The target was the CarD-like/TRCF RNAP-interacting domain-containing protein from Clostridiaceae: MFNIGDKIYHPKFGSGTIVNIEEREILKEIKRYYMIKFVIEGIEIMLPVDDNSHKKIRKVIDKEELETILKKINDSPNSLPSKWIDRLKLYESILSKGDPYEMADIIRDINFLSQKKQLSKSEEKVLENFILLLSSEISIVLNVSIDEGKQKIINNLLS

The starting binder was an antibody Fv, numbered sequentially along each chain: VH: EVQLVESGGGLVQPGGSLRLSCAASGFTGPPKYQNWVRQAPGKGLEWVGQISNIVLRYTTHYAESVKGRFTISRDDSKNSLYLQMNSLKTEDTAVYYCAREEEYNLILIEYWGQGTTVTVSS VL: DIVMTQTPLSLSVTPGQPASISCKSSQSVENLLGKNYLNWVLQKPGQSPQRLIYEASKRDSGVPDRFSGSGSGTDFTLKISRVEAEDVGVYYCMQTLGEDTFGQGTKLEIK

Computed backbone of the complex, before any changes:
């Protein structure tokens, strides 16, 4: 389904590029694998060419969608669940889906919550992780550094 | 050539107050987080507290041992970090360090000042 | 608070030999993404502390590759593959998932 040179997003590792497709024999089975190099820390991962991998990863969005997503960060925020355990379930769901629109919304909404109450350090790290993951997609789509990607998110958060 | 320099330490009586400063120079901008860490004579390191930047509205976190008595603030226009210490106890006697993390395109390095000594004694 | 327990509290090592320090936390320091918020900090005699390792296994910029960190969840290890004279000092683990806490420290000396 994906080709060499395709830019993809993985829910755990963020955005990366398929640098090769290789056949490997593992446990006396020959299978094809995507060889993927990720923006975050240059991690290189081997994913099987199968339906399970295709459920996990997606192609990165185009530039027009990215511009829309960056503007959404500055939209009016929605309130988050008042109980921390309900927020945690929401964060886990958004992380596992990897939808960049939901990620932009949750970045905006956590930042708004921080204006109303003190976040725990653990919840502050959740915000940092969402910013990092979305920044990896901005970086690969716009061909800019990860720091530039983070700055684009931060600039929209600060109005 | 980046540098962090703590100042404001000294001798103070129990119940007194003291204000520590940490001046930063050579950095390209304000950090996301800044920390105070202390070390009592002959003892290990103890985290005192942390302050965030404007993205998180300068929110602070404190160790339980100092909560309600110590206040961290920062002034990004002066590249300075502060620790206001009130209701001081002999247990607060320590060398106080400031620390900050720099990130350059996922490359991280942590910088520490040289420390300033606070002695709380009758 | 998350309690950090280091072993051993003291080490004497012949130069050129390896050293290993264990750190155990009272609860997991791993977040939702599998990141382990565990740092290693060295304080050399008469000096300010310096971070060596963050996120359990990542070296701070400029830290020699003879230092390596490993572990996850509650069990962590710092290894020095070949101890040098400049490595003397006190090594602390610390967690940053919650309100930061340090281990007791491990003093490394040269034999």
């Amino acid at each position: 389904m994906f080709n060499i040179g395709d830019k993809i997003y993985h829910p755990k590792f963020g955005s990366g590029t398929i640098v090769n497709i290789e056949e490997r024999e593992i446990l006396k089975e020959i299978k094809r694998y995507y060889m993927i190099k990720f923006v975050i820390e240059g991690i290189e991962i081997m994913l099987p060419v199968d339906d399970n991998s295709h459920k996990k990863i997606r192609k990165v969005i185009d530039k027009e969608e990215l511009e829309t997503i960056l503007k959404k960060i500055n939209d009016s925020p929605n309130s988050l669940p008042s109980k921390w355990i309900d927020r945690l379930k929401l964060y886990e769901s958004i992380l596992s889906k990897g939808d960049p629109y939901e990620m932009a919304d949750i970045i905006r909404d956590i930042n708004f919550l921080s204006q109303k109450k003190q976040l725990s350090k653990s919840e502050e790290k959740v915000l940092e992780n969402f910013i990092l993951l979305l920044s990896s997609e901005i970086s690969i789509v716009l061909n800019v550094s990860i720091d530039e990607g983070k700055q684009k998110i931060i600039n929209n958060l600060l109005s | 050539e980046v540098q962090l320099v703590e100042s404001g330490g000294g001798l103070v009586q129990p119940g007194g107050s003291l204000r520590l400063s940490c001046a930063a120079s050579g950095f390209t901008g304000p950090p996301k987080y800044q920390n105070w860490v202390r070390q009592a004579p002959g003892k290990g390191l103890e985290w005192v507290g942390q302050i965030s930047n404007i993205v998180l509205r300068y929110t602070t976190h404190y160790a339980e041992s100092v909560k309600g008595r110590f206040t961290i603030s920062r002034d990004d226009s002066k590249n300075s970090l502060y620790l206001q210490m009130n209701s001081l106890k002999t247990e607060d006697t320590a060398v106080y360090y400031c620390a900050r993390e720099e990130e350059y395109n996922l490359i991280l390095i942590e910088y520490w000042g040289q420390g300033t000594t606070v002695t709380v004694s009758s | 608070d998350i309690v950090m327990t280091q072993t051993p509290l003291s080490l004497s090592v012949t130069p050129g030999q390896p050293a290993s320090i264990s750190c155990k936390s009272s609860q997991s320091v791993e977040n939702l993404l599998g990141k382990n918020y565990l740092n290693w900090v060295l304080q050399k005699p008469g000096q300010s502390p310096q971070r060596l390792i963050y996120e359990a296994s990542k070296r701070d910029s400029g830290v020699p590759d003879r230092f390596s960190g490993s572990g996850s969840g509650t069990d962590f290890t710092l290894k020095i593959s070949r101890v040098e004279a400049e490595d003397v000092g006190v090594y602390y683990c610390m967690q940053t998932l919650g309100e930061d806490t340090f281990g007791q420290g491990t003093k490394l000396e040269i034999k």

All structures and binding outcomes described here were computed rather than measured.

The first mutant, light-chain L32R, altered a CDR-L1 leucine that rested against the target's helical residues Leu88, Glu92 and Leu95. Its predicted interface was far worse than that of the starting design, which remained the running best. The complex could not be modelled with confidence, so the arginine's contacts were unknown. A long, positively charged side chain may have suited this partly nonpolar surface poorly.

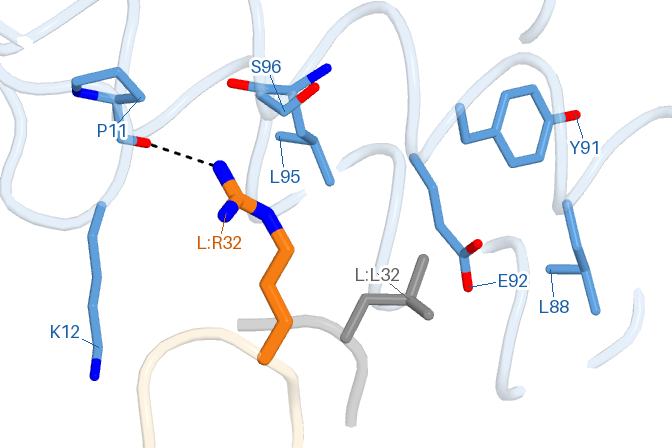
Light-chain L32R, with the old side chain in gray, the new one in orange and target residues, including Leu88, Glu92 and Leu95, in blue. Here and below, any dashes link polar atoms that lie close in one sampled model; only those that persist from model to model count as bonds in the text.

Heavy-chain Y104K replaced a CDR-H3 tyrosine that only grazed target Asp147. The replacement was predicted to be favorable and was carried forward. The lysine likewise made little contact with Asp147, although opposite charges may have helped at a distance. Elsewhere, the heavy-chain Val55 backbone gained a hydrogen bond to target Asn111, while heavy-chain Asn105 and light-chain Leu97 settled against target Ile146 and Ser122, respectively.

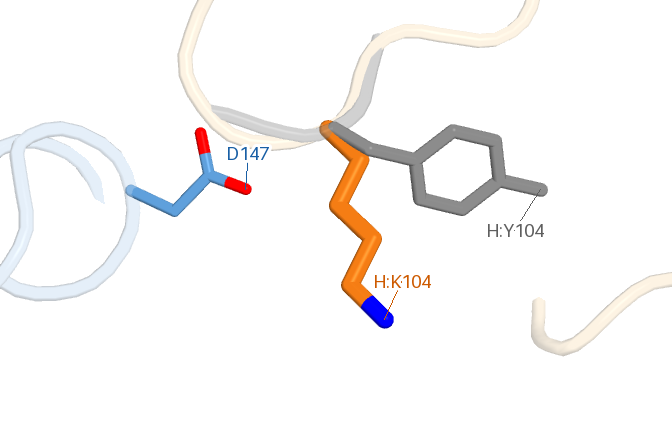
Heavy-chain Y104K beside target Asp147.

In CDR-L3, light-chain G98S added a side chain where the glycine backbone had hydrogen-bonded to target Lys121. This mutant roughly tied with the running best on predicted binding and was not kept. The serine merely brushed Lys121, suggesting that the backbone bond was dispensable.

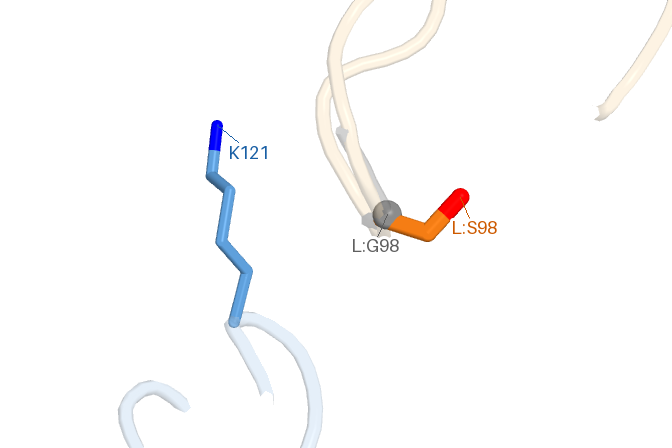
Light-chain G98S beside target Lys121.

Heavy-chain V55T changed the CDR-H2 valine that lay against target Ile154 and bonded through its backbone to target Asn111. Its computed effect was to reduce binding sharply. Threonine still met Ile154, but the backbone bond disappeared, and heavy-chain Asn105 lost contacts with target Ser145, Ile146 and Asp147. Exchanging a methyl for a hydroxyl beside a hydrophobic residue may have shifted how the heavy chain sat.

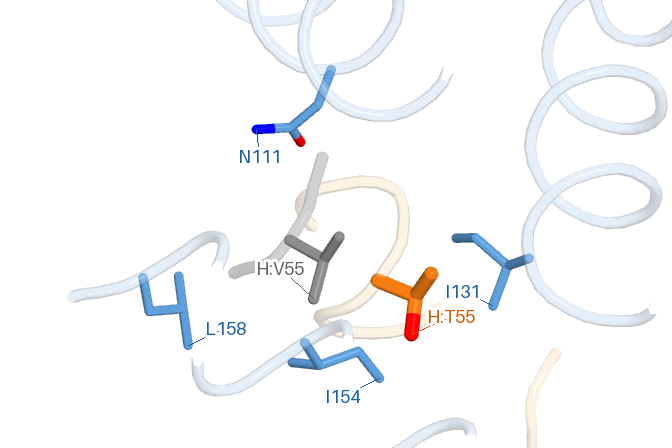
Heavy-chain V55T with target Asn111, Ile131, Ile154 and Leu158.

Heavy-chain N105R replaced a CDR-H3 asparagine that fitted against target Ile146 and Asp147 and formed hydrogen bonds with target Ser145 and Asp147. The modelled interface was much poorer than that of the running best. Arginine found no stable partner, and the losses extended to the salt bridge between heavy-chain Glu103 and target Lys150. It was probably too long to reproduce the close bonding of the short amide.

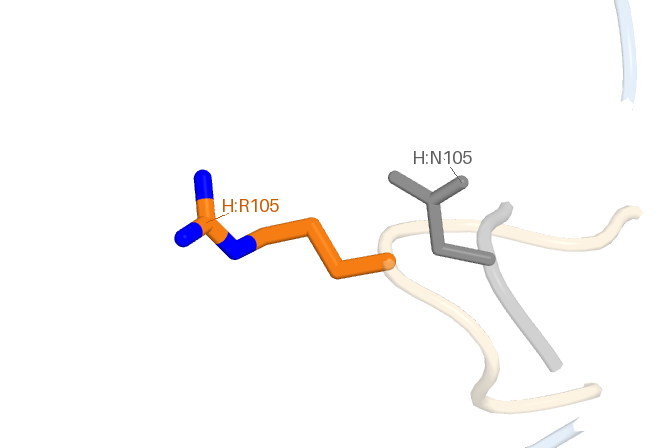
Heavy-chain N105R, with the previous binder superimposed on the new pose.

Light-chain L32E returned to the CDR-L1 leucine, which in the running best touched target Leu88, Tyr91, Leu95 and Val126. The replacement had essentially no predicted effect, and leucine stayed. Glutamate lay against target Leu88 and Glu92. The position thus appeared not to require a hydrophobic residue, and the result with arginine more plausibly reflected its length or positive charge.

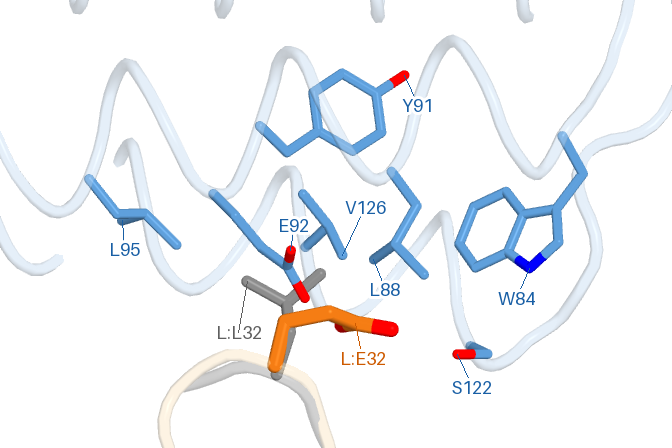
Light-chain L32E among target residues including Leu88, Tyr91, Glu92, Leu95 and Val126.

Light-chain L97V shortened a CDR-L3 leucine that leaned on target Ser122 and shared a backbone-to-backbone hydrogen bond with it. The mutant lost to the running best on predicted binding. Valine scarcely reached target Lys121 and Ser122, and hydrogen bonds from heavy-chain Thr59 to target Gln118 and from light-chain Tyr37 to target Asn129 vanished. The shorter, β-branched side chain may have held the loop less snugly against the helix.

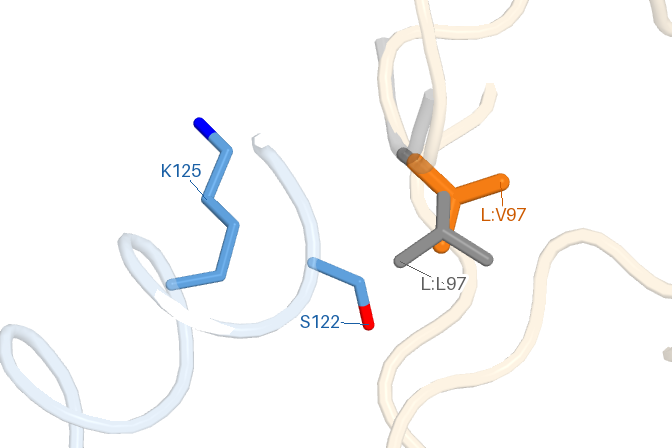
Light-chain L97V with target Ser122 and Lys125.

Heavy-chain K32N removed the charge of a CDR-H1 lysine in marginal contact with target Glu128. Relative to the running best, it greatly reduced expected binding. Asparagine made no lasting contact, and heavy-chain Asn105 drew away from target Ile146. These small changes did not explain so large an effect, although longer-range attraction to Glu128 may have been lost.

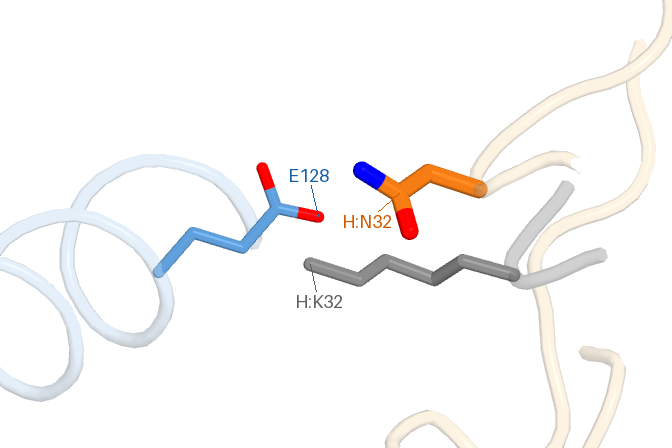
Heavy-chain K32N with target Glu128.

Heavy-chain R57K conserved the charge of a CDR-H2 arginine that lay along target Gln115. The predicted interface fell far below that of the running best. Lysine only skimmed target Asn111, Ser114 and Leu158. Heavy-chain Val55 lost its bond to Asn111, and heavy-chain Thr59 switched its hydrogen bond from target Gln118 to Glu124. Positive charge alone was apparently insufficient to keep this loop seated.

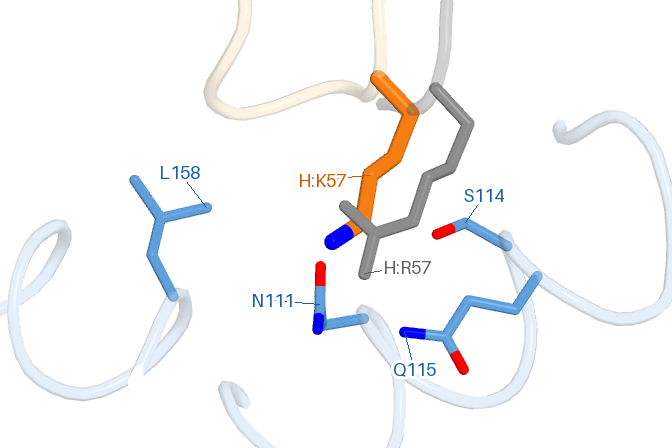
Heavy-chain R57K with target Asn111, Ser114, Gln115 and Leu158.

Heavy-chain K32D reversed the charge of the CDR-H1 lysine at the fringe of target Glu128. The replacement was computed to be strongly unfavorable. The binder adopted a different pose, in which aspartate touched target Trp84 and hydrogen-bonded to the target's Ser120, Lys121 and Ser122. Repulsion from Glu128 may have disfavored the original arrangement, and together with K32N this suggested a role for the positive charge.

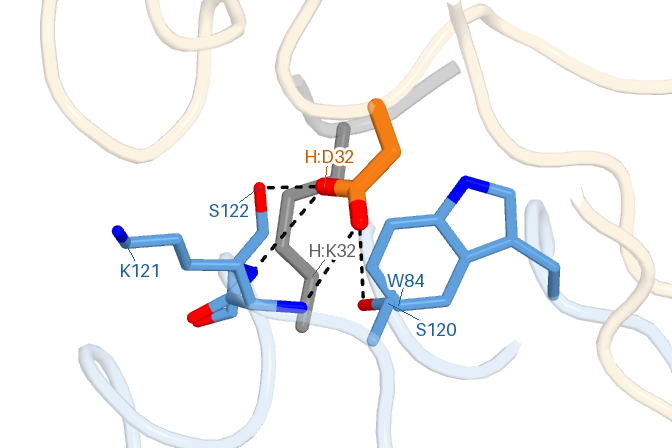
Heavy-chain K32D with target Trp84, Ser120, Lys121 and Ser122, the previous binder being superimposed on the new pose.

Heavy-chain N105Y put an aromatic ring in place of the asparagine that engaged target Ser145, Ile146 and Asp147. Against the running best, it lost heavily on modelled binding. Tyrosine made only glancing contact with Ile146 and Asp147 and kept none of the asparagine's hydrogen bonds. As with arginine, a bulky side chain seemed unable to substitute for the compact amide.

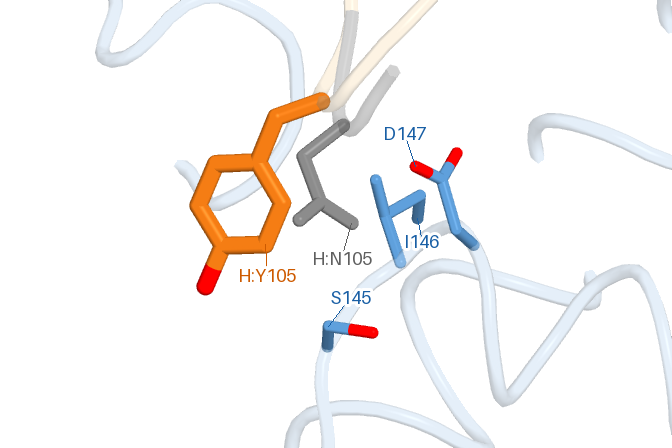
Heavy-chain N105Y with target Ser145, Ile146 and Asp147.

Light-chain N31F exchanged a CDR-L1 asparagine that hardly reached target Asn129. It improved predicted binding, and the mutant became the running best. The phenylalanine nestled against target Trp84, Leu88, Ser122 and Val126. Covering this largely hydrophobic patch probably outweighed the loss of light-chain Leu32's contact with Leu88 and of hydrogen bonds from heavy-chain Thr59 to target Gln118 and from light-chain Leu97 to Ser122.

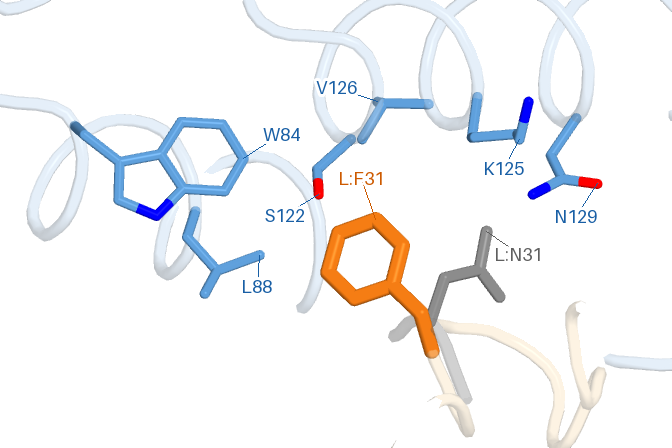
Light-chain N31F among target residues including Trp84, Leu88, Ser122, Val126 and Asn129.

Heavy-chain L56F enlarged a CDR-H2 leucine that abutted target Glu124. Its predicted interface was about equal to that of the running best, and it was not adopted. The ring retained Glu124 and extended to target Leu127 and Glu128. The added contact may have brought little because much of that surface was charged.

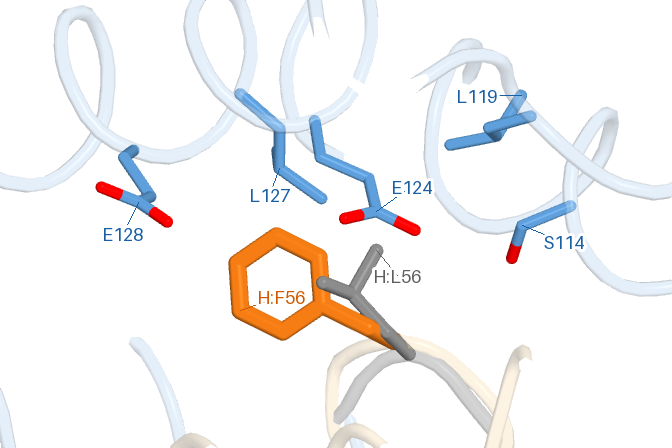
Heavy-chain L56F with target Ser114, Leu119, Glu124, Leu127 and Glu128.

Heavy-chain L106G removed a CDR-H3 side chain that sat against target Ile40 and Ile146. No appreciable effect on binding was predicted, and leucine was retained. Glycine made only faint contacts, and heavy-chain Asn105 lost its packing against target Ile146 and Asp147. Heavy-chain Ile107 and light-chain Lys58, however, both came to rest on target Glu41, which may have compensated.

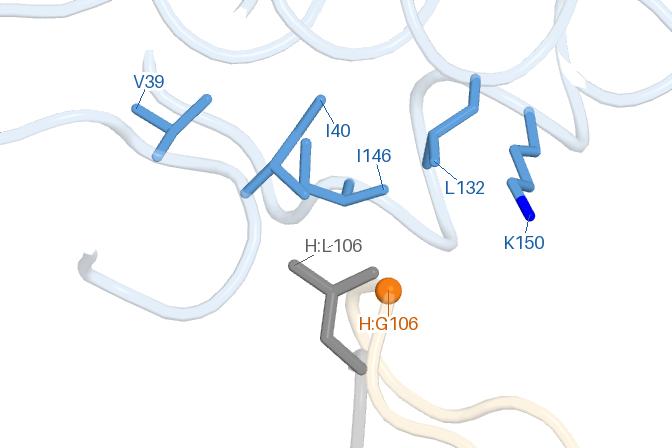
Heavy-chain L106G with target Val39, Ile40, Leu132, Ile146 and Lys150.

Heavy-chain R57S revisited the CDR-H2 arginine, which by then hydrogen-bonded to target Asn111 as well as touching target Gln115. The mutant drew roughly level with the running best on predicted binding and was set aside. Serine fitted against target Ser114 and Gln115, hydrogen-bonding to the former and to the backbone of the latter. These bonds may have offset the loss of arginine as lysine had not, although lysine was tested before light-chain N31F was present.

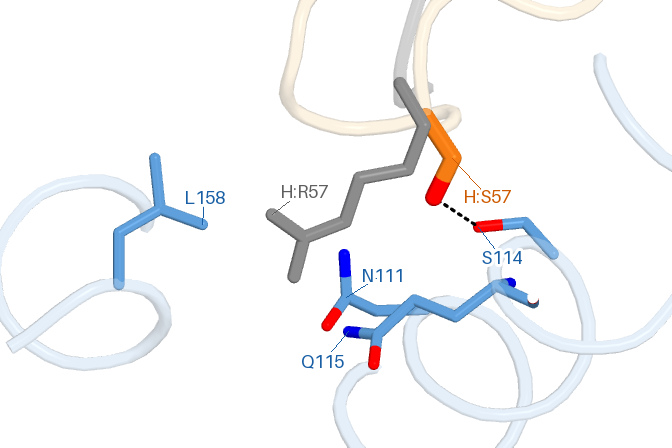
Heavy-chain R57S with target Asn111, Ser114, Gln115 and Leu158.

The best design overall was heavy-chain Y104K + light-chain N31F. Its interface was modelled with confidence, and it was predicted to bind far better than the starting design.

Its sequence was: VH: EVQLVESGGGLVQPGGSLRLSCAASGFTGPPKYQNWVRQAPGKGLEWVGQISNIVLRYTTHYAESVKGRFTISRDDSKNSLYLQMNSLKTEDTAVYYCAREEEKNLILIEYWGQGTTVTVSS VL: DIVMTQTPLSLSVTPGQPASISCKSSQSVEFLLGKNYLNWVLQKPGQSPQRLIYEASKRDSGVPDRFSGSGSGTDFTLKISRVEAEDVGVYYCMQTLGEDTFGQGTKLEIK

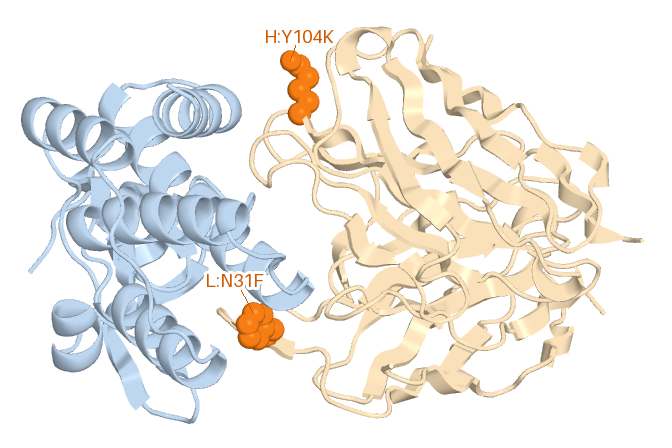
The final complex, with the target in pale blue, the binder in pale orange and the side chains that differ from the start as orange spheres.

Taken together, the predictions favored an aromatic ring at light-chain position 31, covering target Trp84, Leu88 and Val126, and leucine over valine at light-chain position 97, beside target Ser122. In the heavy chain they favored a compact asparagine at position 105 to bond with target Ser145 and Asp147, a nonpolar valine at 55 against target Ile154, and lysines at 32 and 104, near target Glu128 and Asp147 despite little direct contact. Heavy-chain position 57 accepted arginine or serine. The final interface also relied on contacts that were never varied, including heavy-chain Tyr33 and His61 with target Glu124, light-chain Leu33 with target Leu95 and Leu133, and salt bridges from heavy-chain Glu103 to target Lys150 and from light-chain Asp100 to target Lys121.

The predictions were indifferent to glutamate at light-chain position 32, serine at light-chain 98, phenylalanine at heavy-chain 56 and glycine at heavy-chain 106. They weighed strongly against arginine at light-chain 32, bulky residues at heavy-chain 105, asparagine or aspartate at heavy-chain 32, and even the seemingly conservative threonine at heavy-chain 55 and lysine at heavy-chain 57.